# Fitting a nanobody to a mixed surface on YbeY

How does a binder cover an oily patch without stranding the charges beside it? Burying hydrophobic side chains is generally favorable, but taking water away from a charged group has a cost unless a new partner replaces it. This site on endoribonuclease YbeY, from a candidate division KSB1 bacterium, presents both kinds of chemistry. The structures and binding changes described here all come from computation, with nothing measured at the bench.

Target sequence: MAGLLEKIWQAHGANAAEVEVQFVAEAMICSLHEQFLQDPSPTDIITFDLGVTPDHRRLALLCICPAVAARHARRFHTTLRREIHRLIVHGILHLLGYDDHDPGRRRRMRYRERAILKQLAV

Starting nanobody (VHH): QVQLVESGGGLVQAGGSLRLSCAASGYNFDKAPGGWFRQAPGKEREGVAAMFSLIGVTLYADSVKGRFTISRDKGKNTVYLQMDSLKPEDTATYYCAAMRPFNLGSTKDHWGQGTQVTVSS

This is the structural model for those sequences.
Amino acid sequence: MAGLLEKIWQAHGANAAEVEVQFVAEAMICSLHEQFLQDPSPTDIITFDLGVTPDHRRLALLCICPAVAARHARRFHTTLRREIHRLIVHGILHLLGYDDHDPGRRRRMRYRERAILKQLAV
Amino acid sequence: QVQLVESGGGLVQAGGSLRLSCAASGYNFDKAPGGWFRQAPGKEREGVAAMFSLIGVTLYADSVKGRFTISRDKGKNTVYLQMDSLKPEDTATYYCAAMRPFNLGSTKDHWGQGTQVTVSS
Repeated sequence: MAGLLEKIWQAHGANAAEVEVQFVAEAMICSLHEQFLQDPSPTDIITFDLGVTPDHRRLALLCICPAVAARHARRFHTTLRREIHRLIVHGILHLLGYDDHDPGRRRRMRYRERAILKQLAV
Repeated sequence: QVQLVESGGGLVQAGGSLRLSCAASGYNFDKAPGGWFRQAPGKEREGVAAMFSLIGVTLYADSVKGRFTISRDKGKNTVYLQMDSLKPEDTATYYCAAMRPFNLGSTKDHWGQGTQVTVSS
């Protein structure tokens, strides 16, 4: 996992966040989902933004459910590894201020996400 | 209703130590993440430390790693911040926070009224 984060920062061009990634079981992610959003259905990632450090980096925790990610990988005809990489990159881009609320912003975010994932895929 | 009460702040000389406490009601630190934020005058709120005991996680800002330790008391629904080797730049109001997920549609955290930490040269 540390090697993956290092590669993401190389592809991004700077370390813009201090990120902890934790893999949790489906029962745990459903419990967290229900507790925080009153929705017991499975989700693949929950992100906690812990603020900005003095050097302007985000401090964050990404909780990822591999079981849900595996089902999504099968549905979308990709590997679990690629799906987990995508979730981490997606979560980090949201922390950095990217969003997908409108078509233009969504296009920018997808472009950046794809660029980072391309550099990681090898 | 979530209520968070911070205590333990004060004036301390550089190199000294303080231990902050946060007692909670309406929020269970055993099952949900808790954390410490700080804000100095004229500066943005910054995250200092967080813990999520249910999944075994502790996390620190780089500026405090090795000097600060977050912990909790299982029996008292209380989280602590042990601050050692304090520096003048640690001077701030420290807030305990009940944290909510960012990317699941919640942007509002609950935090207490804060406790002042002042570190003199």

Numbering is sequential along each chain, with no antibody scheme applied. The target offers M28, L32, F36 and L37 on a helical stretch and I46, F48, L50 and L61 on strands, alongside charged E18, E20, D49 and R57. The nanobody meets them with its binding loops, CDR1 to CDR3, and part of its framework. All mutations are in the binder, and each variant is built on and compared with the baseline, the best design so far.

## CDR2 and the target helix

Problem: What does L54M do in CDR2?

Solution: Predicted binding is essentially unchanged, and the baseline stays. Methionine rests against target M28 just as leucine does, so these similarly sized hydrophobic side chains appear interchangeable here.

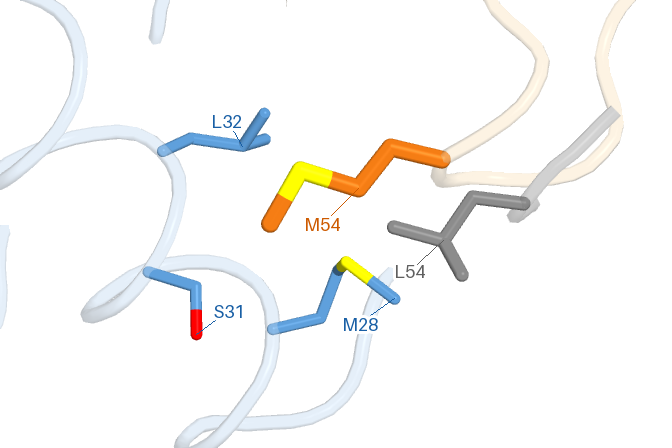
L54M is shown with the old side chain in gray, the new one in orange, and target M28, S31 and L32 in blue. Dashes in these pictures mark polar contacts in a single prediction; a bond that most other predictions lack is treated as absent in the text.

Problem: What if L54M is paired with L104G in CDR3?

Solution: The variant draws about level in the prediction and is not kept. Binder M54 reaches target M28 and L32. Glycine at 104 gives up leucine's contact with target L37 and I46, while its backbone forms a hydrogen bond to target H101. The gains and losses may roughly cancel.

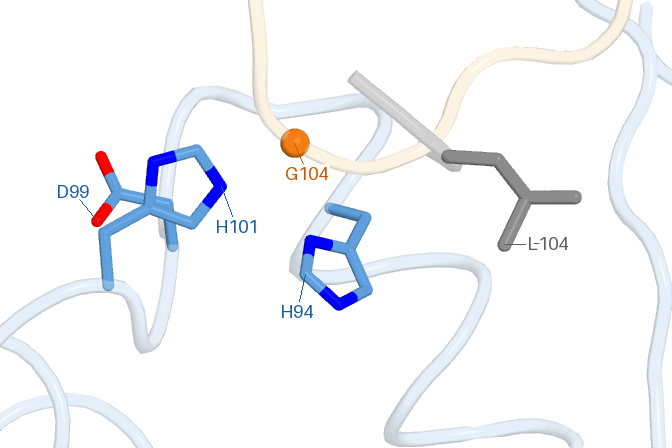
L104G appears near target H94, D99 and H101, with the old binder overlaid on the new pose.

## Around target F36 and F48

Problem: How do P33R in CDR1 and V57L in CDR2 fare together?

Solution: They make a poorer predicted binder. In the baseline, binder P33 lies against target F36 and F48, and binder V57 against target Q22 and L61. The variant cannot be placed reliably, so its contacts are unknown. A long, charged arginine may fit badly where compact proline sits, but the larger leucine could also contribute.

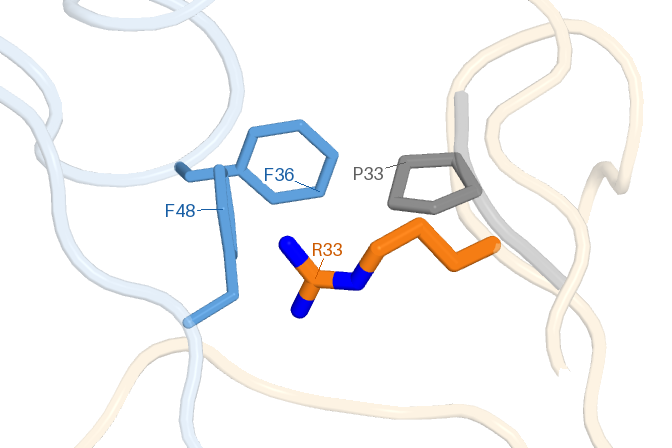
P33R is shown with target F36 and F48.

Problem: What follows from F52S in CDR2 plus P101G in CDR3?

Solution: Predicted binding is weaker. Binder F52 normally touches target L32, F48 and L61, while binder P101 touches target F36, I46 and F48. No dependable arrangement emerges for the variant. Both mutations remove nonpolar surface facing the hydrophobic patch, so either could be responsible.

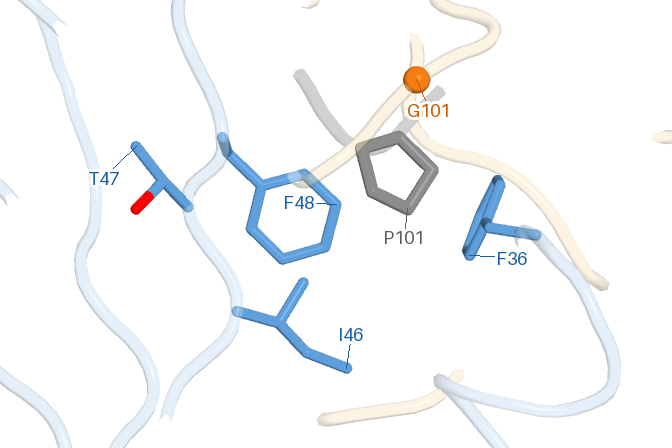
P101G is shown with target F36, I46, T47 and F48.

Problem: What does F52I do by itself?

Solution: It comes out behind in the prediction, with its position on the target uncertain. Isoleucine is still hydrophobic, which suggests that spanning target L32, F48 and L61 also takes the reach or flat shape of phenylalanine's ring.

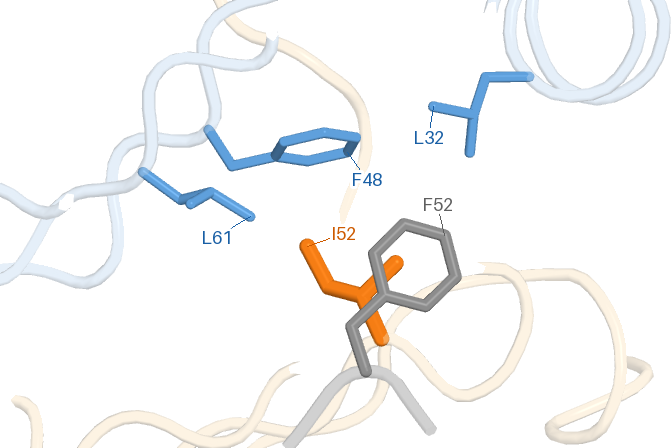
F52I is shown with target L32, F48 and L61.

## The M28 edge and CDR3

Problem: What is the effect of combining L54W with L104Q?

Solution: Predicted binding hardly moves, so the starting design remains the baseline. Tryptophan extends from target M28 to L32 and F48, although binder F52 loses touch with target L32. Glutamine at 104 leaves target L37 and I46 for D100. Position 54 seems to have room for bulk, with no net benefit in this pairing.

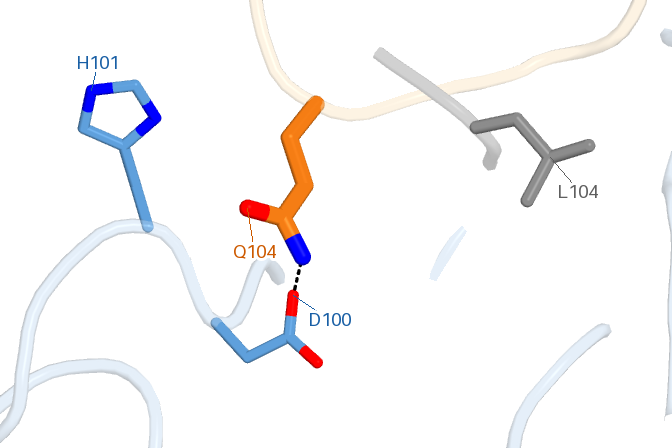
L104Q appears near target D100 and H101, with the old binder overlaid on the new pose.

Problem: And if L54N is combined with S106G in CDR3?

Solution: This variant is predicted to bind far more tightly, and both mutations enter the baseline. Asparagine touches target M28 as leucine does, and position 106 has no lasting target contact before or after, so the local contacts do not explain the gain.

Elsewhere, binder E46 and A61 meet target T53, and binder G47 forms a backbone hydrogen bond with target V52, though that bond also appears with the neutral L54M. Glycine might let CDR3 adopt a more favorable shape, but neither mutation can be credited alone.

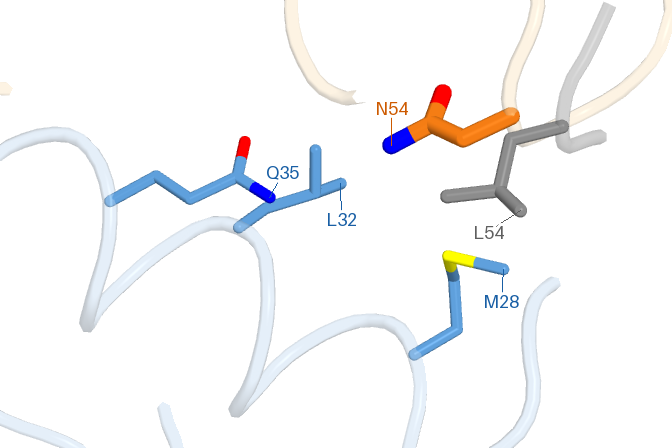
L54N is shown with target M28, L32 and Q35.

## The strand around target D49 and L50

Problem: How does the baseline respond to P33N with F102W in CDR3?

Solution: Predicted binding is sharply reduced. Asparagine at 33 keeps proline's contact with target F36 but loses F48. Tryptophan at 102 retains the backbone hydrogen bond to target T47 and still touches D49 and H94, but no longer nestles against T47. A polar amide beside aromatic rings and an oversized ring at 102 are both plausible costs, though the contact changes look modest for so large a drop.

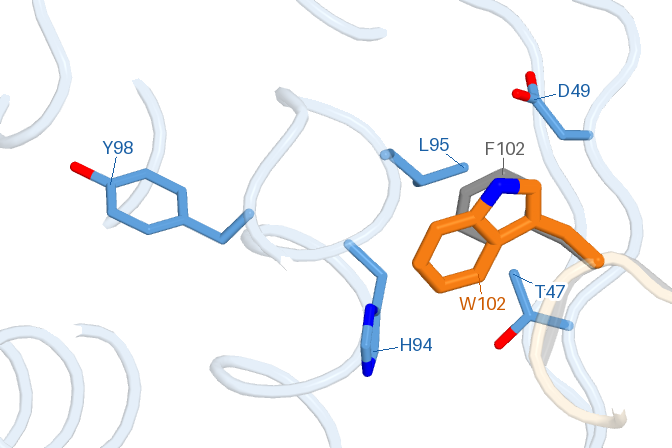
F102W is shown with target T47, D49, H94, L95 and Y98.

Problem: What happens with D109W in CDR3?

Solution: The variant is a better predicted binder and becomes the baseline. Aspartate makes no consistent contact with the target, whereas tryptophan lies against target L50. Covering that leucine with a broad ring probably buries more hydrophobic surface. Other contacts shift too: binder N54 and I55 draw away from target M28, and binder P33 from target F48.

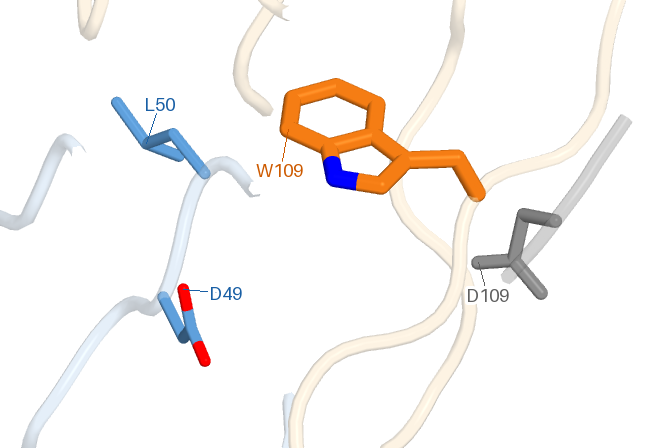
D109W appears near target D49 and L50, with the old binder overlaid on the new pose.

## Where helix meets sheet

Problem: What difference does P101A make?

Solution: Predicted binding is reduced, so proline stays. In this baseline it only grazes target Q35, F36 and Q38, and alanine likewise brushes F36 and Q38. The contacts explain little. Proline restricts the backbone, so its value may lie in shaping CDR3.

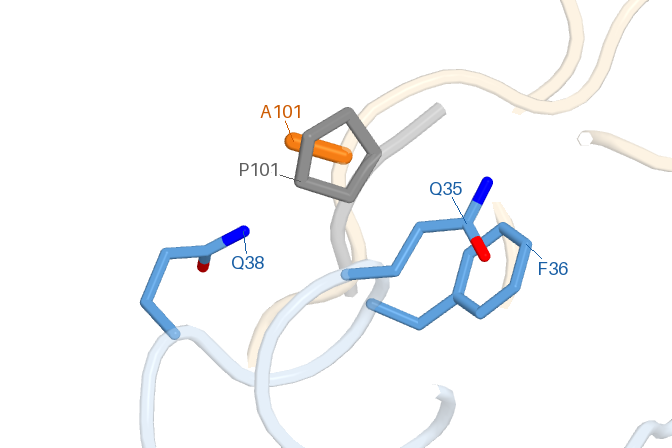
P101A is shown with target Q35, F36 and Q38.

Problem: Where do P33L and N54M take the design?

Solution: The pair comes out ahead in the prediction and is carried forward. Leucine at 33 trades proline's contact with target F36 for F48 and L50. Methionine settles against target M28 and L32, which asparagine only skims, and binder F52 gains target L32 and F36 while releasing L61.

A closer hydrophobic fit is a reasonable explanation. The share of each mutation is unknown, and methionine at 54 is no better than leucine in the starting design.

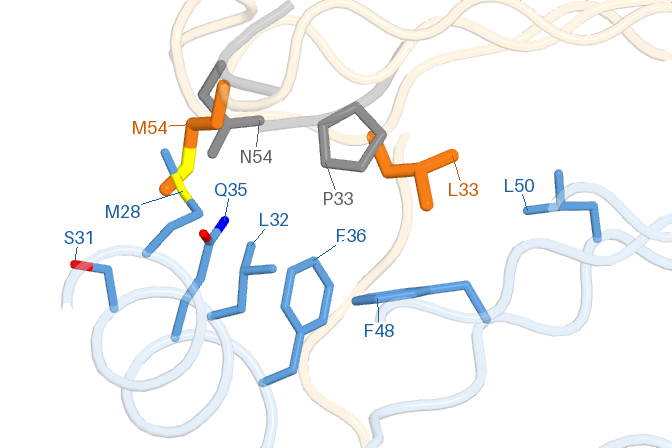
N54M and P33L are shown with target M28, S31, L32, Q35, F36, F48 and L50.

## The sheet near target Q22

Problem: What comes of V57N together with R100V in CDR3?

Solution: This is a much poorer predicted binder. Position 57 exchanges contact with target Q22 for a hydrogen bond to target E20, and position 100 loses its faint touch on target F36. Next door, binder P101 and F102 both come away from target F36, and F102 from target L37 as well. The new hydrogen bond may not repay the cost of shedding water, or valine may disturb CDR3.

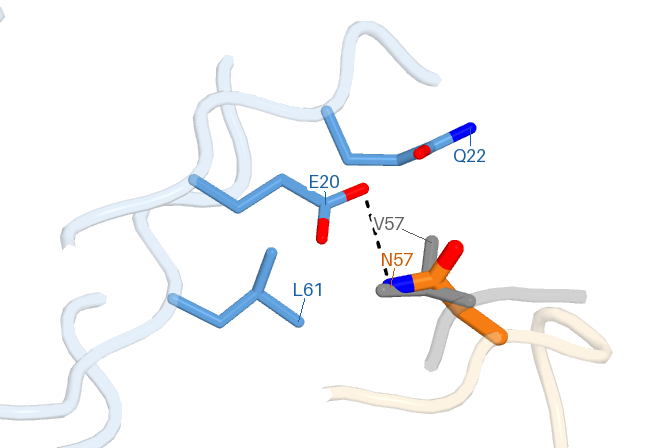
V57N is shown with target E20, Q22 and L61.

Problem: How does I55F play out in CDR2?

Solution: It falls far behind in the prediction. Isoleucine sits against target M28, while the phenylalanine variant yields no trustworthy model of the complex. The ring may be too large or the wrong shape for this spot, even though neighboring position 54 accommodates tryptophan.

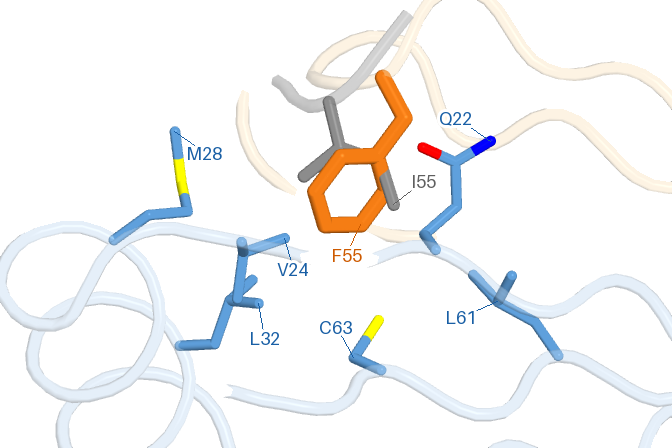
I55F is shown with target Q22, V24, M28, L32, L61 and C63.

## The residues facing target Q35 and F36

Problem: What results from K31D in CDR1 with F102D?

Solution: The variant is predicted to bind more weakly. Position 31 keeps its backbone hydrogen bond to target Q35. Binder F102 has shifted in the current baseline, where it lies against target F36, L37, I46 and F48 and shares a backbone hydrogen bond with F36. Aspartate gives this up and merely grazes target Q38, and binder K108 loses its salt bridge to target D49. A charge probably suits that oily patch poorly, although K31D may also matter.

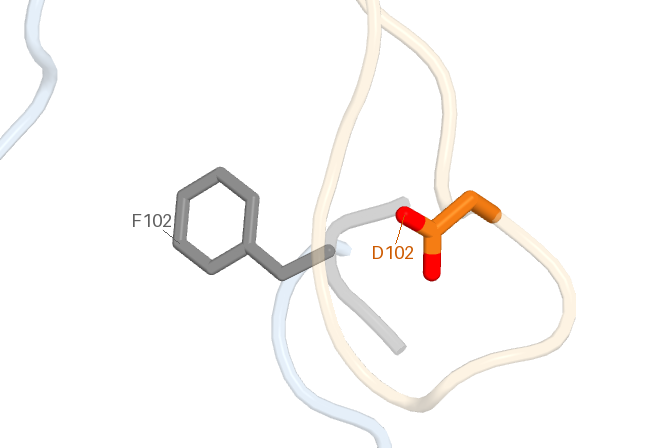
F102D appears with the old binder overlaid on the new pose and no target residue near enough to draw.

Problem: What about F102I alone?

Solution: Predicted binding is weaker. Like aspartate, isoleucine leaves the hydrophobic patch and only brushes target Q38, and the salt bridge from binder K108 to target D49 disappears. Since an uncharged replacement has the same effect, phenylalanine's size and shape probably help seat the loop.

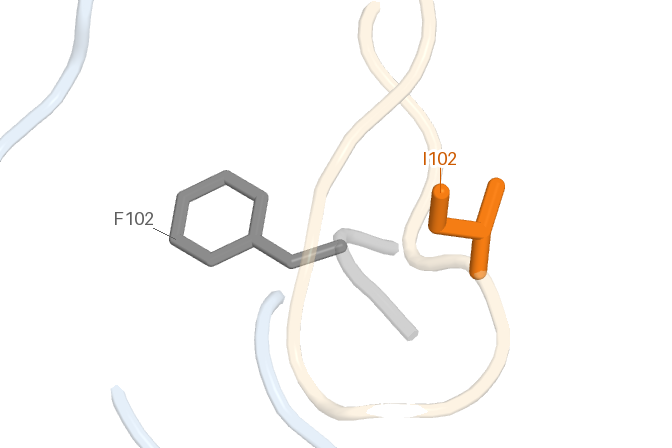
F102I appears with the old binder overlaid on the new pose and no target residue within drawing range.

Problem: How does F52K affect the design?

Solution: Predicted binding is greatly reduced, and the baseline stands. Binder F52 lies among target L32, F36 and F48, and with lysine no convincing placement is found. Replacing the ring there would probably sacrifice close packing and bury a charge without an acidic partner.

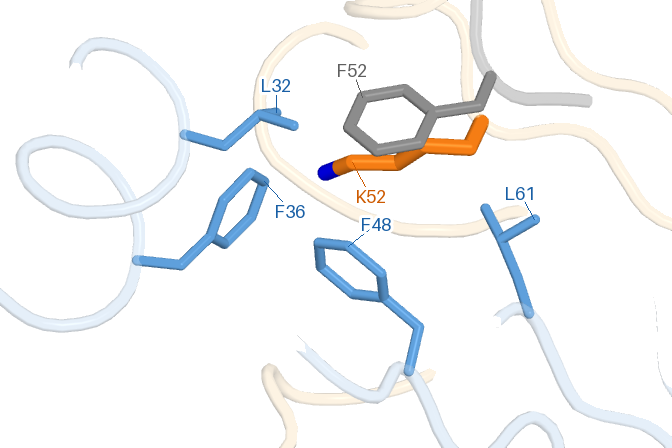
F52K is shown with target L32, F36, F48 and L61.

## The whole interface

The best design carries P33L, L54M, S106G and D109W relative to the start. It is predicted to bind far more tightly, with moderate confidence in the modelled interface.

Final sequence: QVQLVESGGGLVQAGGSLRLSCAASGYNFDKALGGWFRQAPGKEREGVAAMFSMIGVTLYADSVKGRFTISRDKGKNTVYLQMDSLKPEDTATYYCAAMRPFNLGGTKWHWGQGTQVTVSS

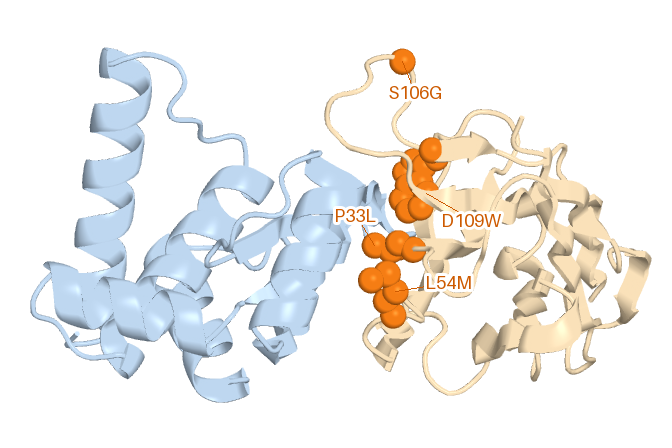
The final complex shows the target in pale blue and the binder in pale orange, with side chains that differ from the start as orange spheres.

The predictions favor well-fitted hydrophobic cover for target L32, F36, F48 and L50. Binder positions 52 and 102 do best with phenylalanine, and even isoleucine falls short at both. Tryptophan at 109 adds cover for target L50, while leucine at 33 and methionine at 54 are favored as a pair. In CDR3, proline is preferred to alanine at 101, and glycine at 106 belongs to the largest predicted gain, though it is never tested alone.

Around this center, the model matches charges: binder D62 pairs with target R57, and binder K108 with target D49. The backbone of binder G47 also bonds to that of target V52. None of these positions is tested by mutation.

The predictions disfavor losing the ring at 52 or 102 and putting phenylalanine in place of isoleucine at 55. With less certainty, because the mutations come in pairs, they also argue against polar or charged residues at 33 and against replacing valine at 57.